# Designing a minibinder for a DUF4375 domain-containing protein

The target is a DUF4375 domain-containing protein.

Target sequence: MPKKATTTDAELILKLYDLRRETEMRKARNWWGNEFWPQSADDLIRIATSFGSQENAWLRQVAGYWDMAASLVLRGALSEELFLEPGNSGELFFTFAKVEPYVQEFREKMQSPEAFVNIERLVTKTEQTRERFARMKERIAAFQKRRADVAKAS

Starting binder sequence: GFDFDFELNPDQLLFVLFFDEEAEEEDEDSAIDEFAQMFDLDDEDPETAKEIFEQMVEEAEEFLEEVE

This is the structural model for those sequences.
């Protein structure tokens, strides 16, 4: 029988929402959205190896949060259908799309094959998630091109 | 009520429009919630967050008119 989302799934979703509203996590998410625009795997590696820095902590908080959420879904502990509602998981797709071009080189150089692996598995799992992720990558590419065009016109 | 004057740099103005596209194409409430979280405004009630969002979109559109 197909599995339906349960009240336990709803509780997990609400708990995940509450966790990402914690004060330091909100700062990390703000940084990831507004400040963190890596242009290479070396940009990621620089932050990931800057032990003790605020950016290192924020990178690990955001990446760790979404990777953990994705793992719960992939292991069947959290309803995939419920988690993939736009309001519950849209930021996961955004978060990974910003780093995805660099993730394979990052894993190799850092000897960290597990980095972002659950997020990647989730966004590539089905035709629907792959199409959603492809659209997010296109939106980010268009945004980055507009940034470059505005900078030249200034 | 709250009076929010934000000085946004060009990258931030363009990023506001990124969320405006999502609001128009998919789910407005979800897009505004994500906007609020990315701009450190998720302490605001939803109606205030929406008002701020609309003000910032207007500022971003004015910015693009000046650049274009």

Every structure and binding outcome below is a prediction drawn from a modeled interface, not a measurement.

## Design 1: V16A

The V16A variant is predicted to bind less strongly than its parent, the starting binder. V16, in the binder's first helix, makes no lasting contact with the target, yet the alanine variant cannot be placed reliably. Contacts do not explain the loss, though valine may support the binder's own fold. V16 stays.

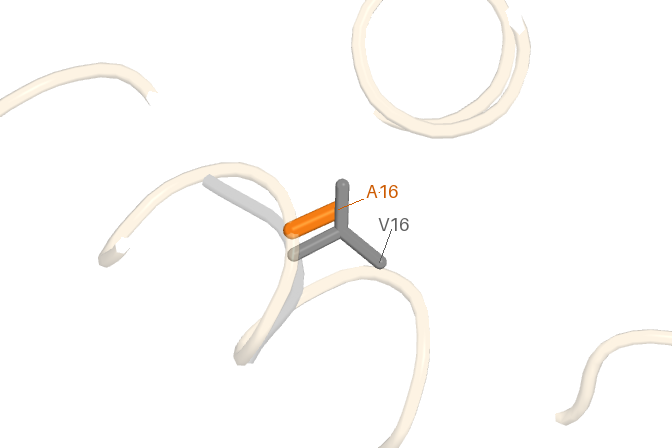
V16A overlaid on the parent's pose, with the old side chain gray and the new one orange; target residues, blue in close-ups, are too distant to appear here. Dashes in these pictures mark polar contacts in a single prediction; a bond that most other predictions lack is treated as absent in the text.

## Design 2: E21D

The predicted consequence of E21D is weakened binding. Binder E21, also in helix 1, has no consistent target partner in the parent. Aspartate keeps the charge on a shorter side chain, but the variant's position on the target is uncertain, leaving the cause unclear. The mutation is discarded.

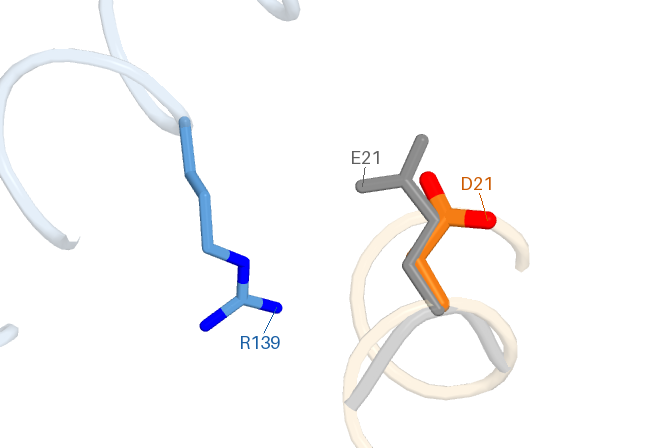
E21D overlaid on the parent's pose, with target R139.

## Design 3: E34W

In the model, the E34W mutant looks like a large improvement. Glutamate at this helix 2 position only grazes target P86, G90 and E91. Tryptophan lies against target G90, E91 and F94 and hydrogen-bonds to E91. The gain plausibly comes from replacing an acid near another acid with a broad ring that covers surface and donates a hydrogen bond.

Other contacts shift too. Binder M38 leaves target E91 and F94, binder F18 trades target I140 for M136, binder E21 forms a salt bridge with target R139, and binder E26 meets target P86. This design becomes the parent.

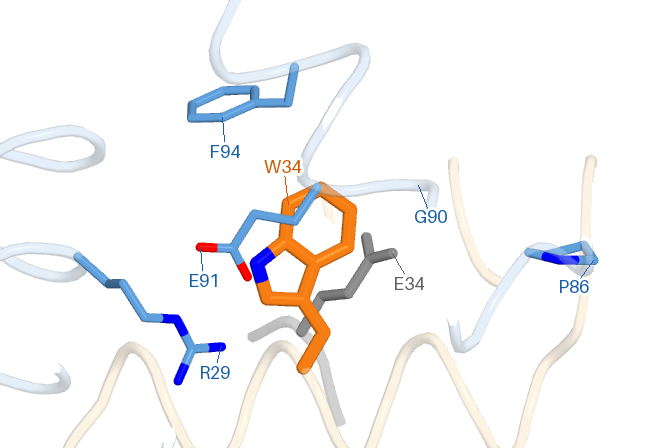
E34W with target R29, P86, G90, E91 and F94.

## Design 4: F18V

Calculations indicate that F18V strongly disfavors complex formation. From helix 1, binder F18 rests against target F94, M136 and R139, with a backbone hydrogen bond to R139. Valine maintains none of these contacts, probably because it is too short. New salt bridges from binder E25 and E26 to target arginines do not compensate, and F18 is kept.

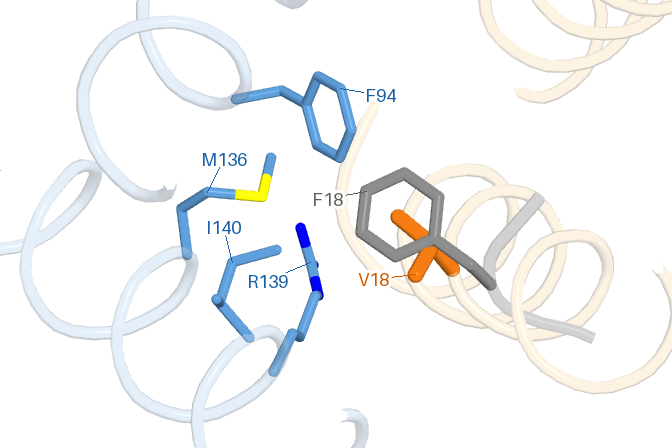
F18V with target F94, M136, R139 and I140.

## Design 5: M38S

The M38S variant is expected to bind less strongly. Binder M38, in helix 2, lies along target R29 and N30. Serine preserves the backbone hydrogen bond to N30 but gives up that packing, and binder W34 loses target G90. Although binder D33 gains a salt bridge with target R21, the surface methionine covers appears to matter more. The parent stands.

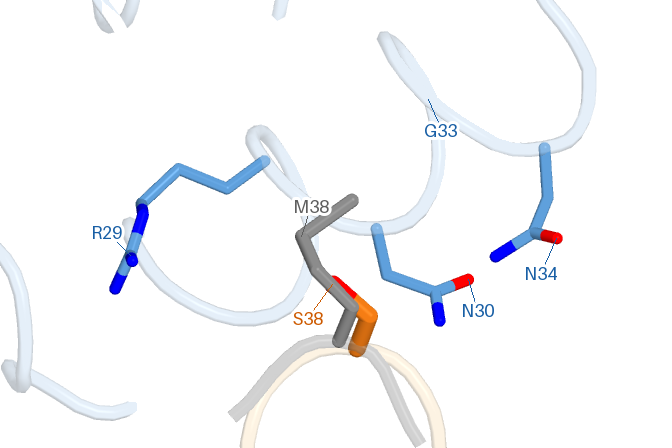
M38S with target R29, N30, G33 and N34.

## Design 6: W34Y

The computed consequence of W34Y is weaker binding. Tyrosine still touches target E91 and F94, but lacks tryptophan's contact with G90 and hydrogen bond to E91. Among other shifts, binder D33 loses its hydrogen bond to target Y17. An aromatic ring alone seems to supply only part of what the larger indole offers, so W34 remains.

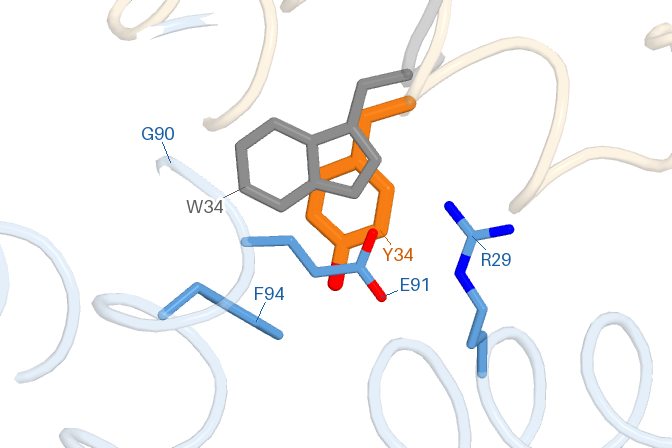
W34Y with target R29, G90, E91 and F94.

## Design 7: M38F

The M38F mutant looks like a large step backward in the predictions. Phenylalanine exchanges methionine's packing against target R29 and N30 for G33, E91 and F94, and adds a backbone hydrogen bond to target N34. Meanwhile, target R139 loses its hydrogen bond with binder F18 and its salt bridge with binder E21. The ring may crowd the patch that binder W34 already occupies. M38 is retained.

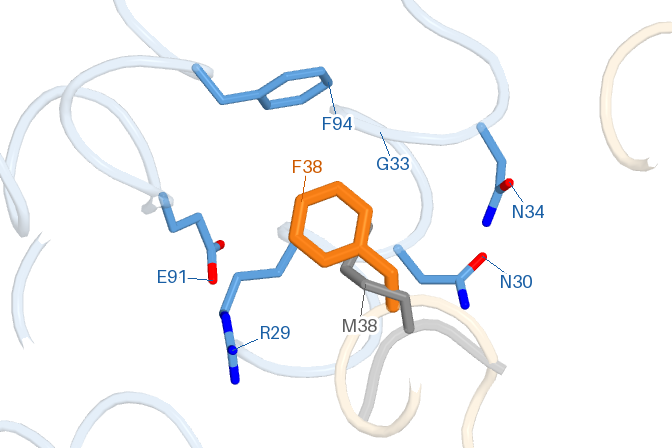
M38F with target R29, N30, G33, N34, E91 and F94.

## Design 8: F18M

Calculations indicate that F18M is roughly neutral toward complex formation. Methionine keeps phenylalanine's contact with target F94 but not those with M136 and R139, while binder E22 and E25 make new contacts with target R139. Set beside valine, this suggests that a nonpolar side chain long enough to reach target F94 can suffice. With no clear gain, the parent keeps F18.

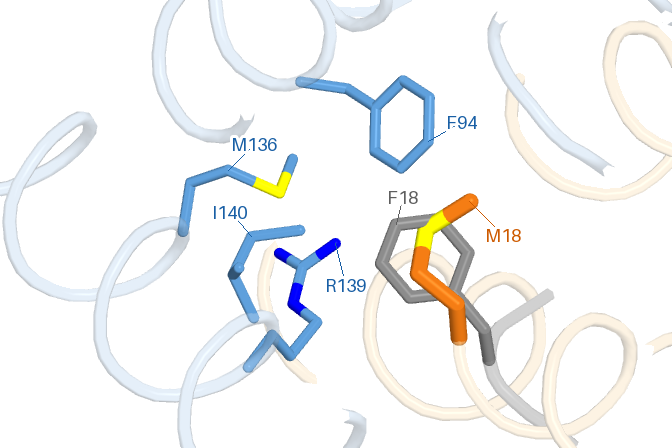
F18M with target F94, M136, R139 and I140.

## Design 9: V67M

The V67M variant is predicted to bind about as strongly as the parent. Binder V67, in helix 3, touches target V150, and methionine extends this contact to A153 and S154. These residues lie at the very end of the target chain, where extra packing may be worth little. The mutation is not carried forward.

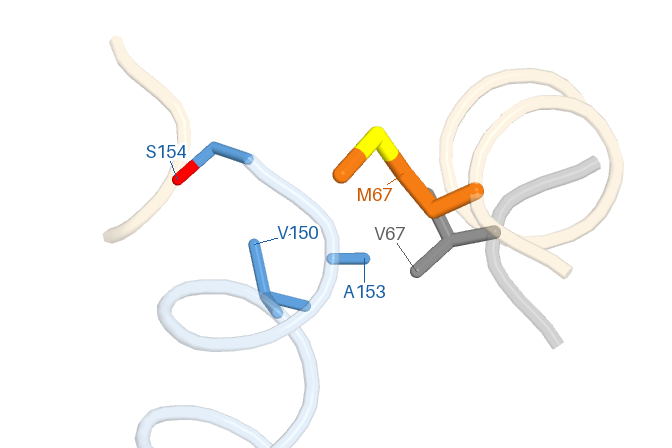
V67M with target V150, A153 and S154.

## Design 10: M38Y

The modeled consequence of M38Y is weakened binding. Like phenylalanine, tyrosine reaches target G33, E91 and F94 and stops packing against N30. It does, however, keep methionine's contact with target R29 and add a hydrogen bond to E91, which may explain why it costs less than phenylalanine. Methionine stays.

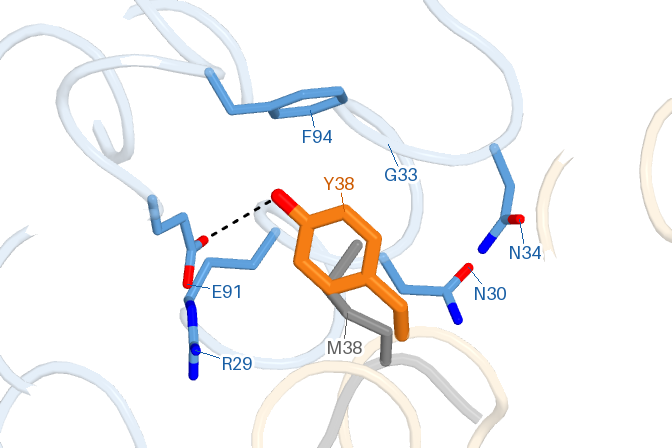
M38Y with target R29, N30, G33, N34, E91 and F94.

## Design 11: L14H

As modeled, the L14H mutant looks like a major setback. Binder L14, in helix 1, nestles against target F143, R146 and R147. Histidine keeps F143 and R146 but swaps R147 for target V150, which binder V67 no longer touches. A flat, polar ring probably suits this surface of phenylalanine and arginine stems less well than leucine does. L14 is kept.

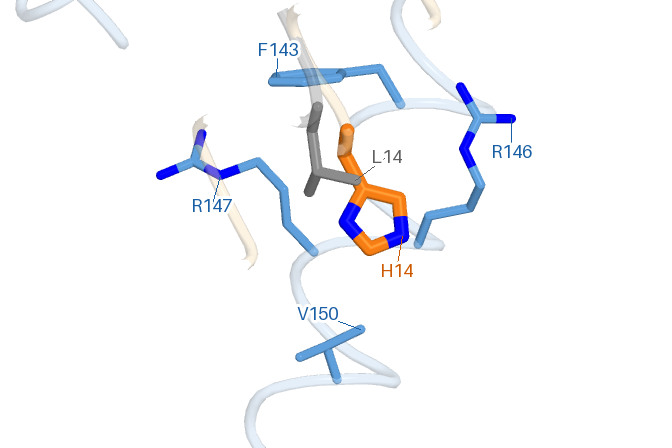
L14H with target F143, R146, R147 and V150.

## Design 12: F15G

Calculations indicate that F15G strongly disfavors the complex. Binder F15, in helix 1, spans target G33, N34, F94 and F143, whereas glycine only brushes F143. Binder M38 and V67 also lose packing. Removing the ring likely leaves a gap where several target helices meet, and glycine may loosen the binder's helix as well. The parent is unchanged.

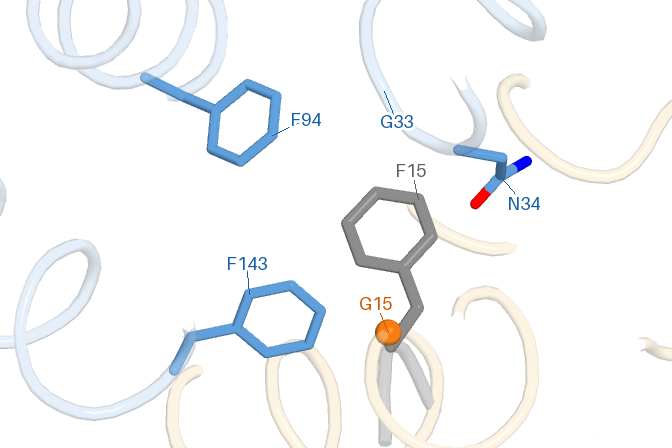
F15G with target G33, N34, F94 and F143.

## Design 13: W34H

The W34H variant is expected to bind far less strongly. Histidine, like tyrosine, touches target E91 and F94 without the G90 contact or the hydrogen bond to E91. Binder M38 also stops packing against target N30. Histidine's smaller, more polar ring may be why it fares worse than tyrosine. W34 stays.

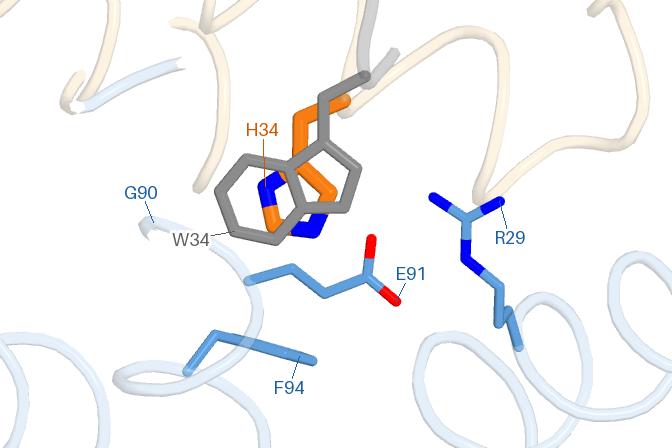
W34H with target R29, G90, E91 and F94.

## Design 14: D42Q

The predicted consequence of D42Q is greatly weakened binding. Binder D42, in the loop after helix 2, forms salt bridges with target R21 and R26. The glutamine variant yields no dependable arrangement of the complex, so its contacts are unknown. Loss of the negative charge facing these arginines is a reasonable explanation, and D42 is retained.

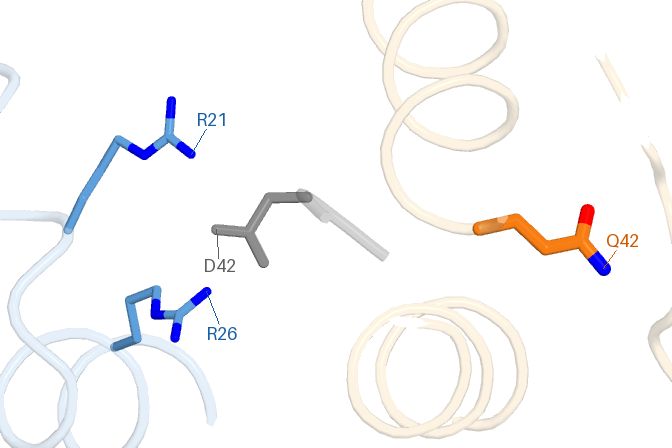
D42Q overlaid on the parent's pose, with target R21 and R26.

## Design 15: L64Y

The L64Y mutant looks like an improvement in the model. Leucine at this helix 3 position touches target R146, while tyrosine lies against V150 instead. Target F143 now meets binder F18 and E21 in place of binder F15, and binder E26 leaves target P86. The benefit may come from the ring's own packing or from this wider adjustment. The design, carrying E34W/L64Y, becomes the parent.

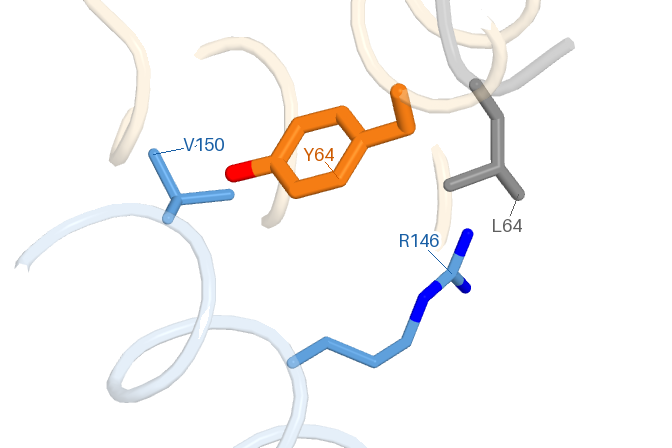
L64Y with target R146 and V150.

## Design 16: E22F

Calculations indicate that E22F strongly disfavors association with the target. Binder E22, in helix 1, forms a salt bridge with target R139, whereas phenylalanine contacts target G90 and M136. R139 also loses its hydrogen bond with binder F18 and its salt bridge with binder E21. New salt bridges form nearby, but they and the added packing apparently cannot replace the original network. E22 stays.

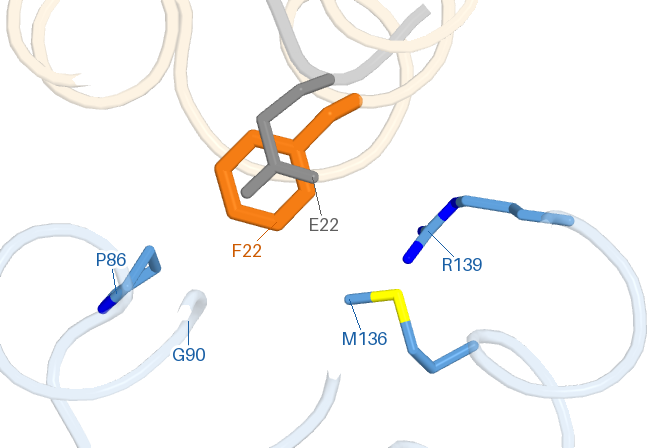
E22F with target P86, G90, M136 and R139.

## Design 17: F15L

The F15L variant is predicted to bind less strongly. Leucine touches target G33, N34 and F94, just as phenylalanine does in the parent, so the contact partners do not explain the difference. The larger, flatter ring may simply fill the site better. F15 is kept.

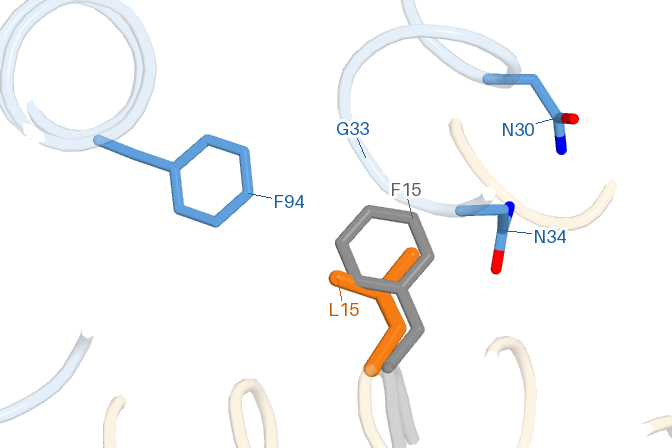
F15L with target N30, G33, N34 and F94.

## Design 18: F18K

The computed consequence of F18K is much weaker binding. In this parent, binder F18 sits among target F94, M136, R139 and F143, while the lysine variant has no reliable placement. Lysine is long, like the tolerated methionine, but would bring a positive charge into a largely nonpolar site beside an arginine, which is probably unfavorable. The mutation is discarded.

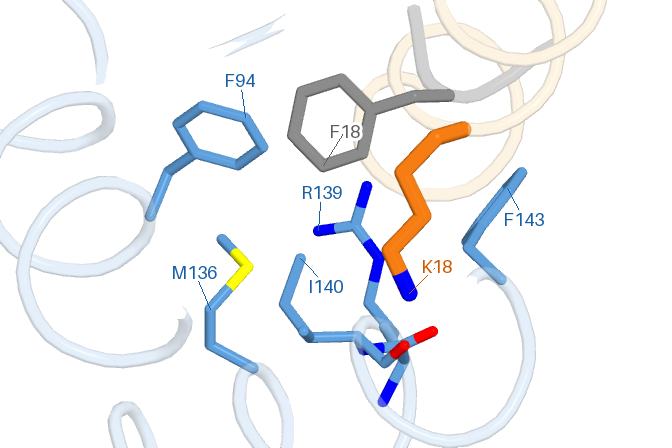
F18K overlaid on the parent's pose, with target F94, M136, R139, I140 and F143.

## The final design

The best design is E34W/L64Y. Its interface is modeled with confidence, and it is predicted to bind far better than the starting binder.

Final sequence: GFDFDFELNPDQLLFVLFFDEEAEEEDEDSAIDWFAQMFDLDDEDPETAKEIFEQMVEEAEEFYEEVE

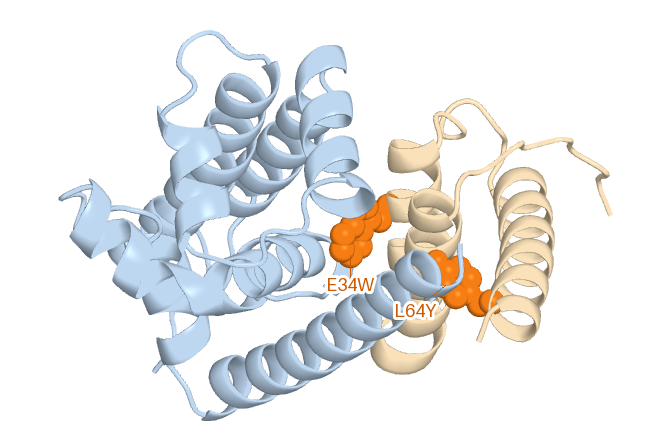
The final complex, with the target pale blue, the binder pale orange and the E34W/L64Y side chains as orange spheres.

## What this target wants from a binder

The predictions favor large hydrophobic side chains around target F94 and F143. Tryptophan is the best residue tried at binder position 34, where it both packs and hydrogen-bonds to target E91. On the binder's first helix, position 15 favors phenylalanine, position 18 accepts phenylalanine or methionine, and position 14 prefers leucine to histidine. With W34 present, binder position 38 does best with a flexible methionine against target R29 and N30.

Around this core, the predictions favor acids facing the target's arginines, notably binder D42 opposite target R21 and R26, and binder E22 opposite target R139. Tyrosine at binder position 64, beside target V150, also helps, whereas a longer side chain at position 67 adds no clear benefit.

The models argue against shrinking the core side chains, placing a positive charge at binder position 18, putting an aromatic ring at 38, or removing the acids at 22 and 42. They also favor keeping binder V16 and E21, where even conservative mutations weaken the starting binder's predicted binding.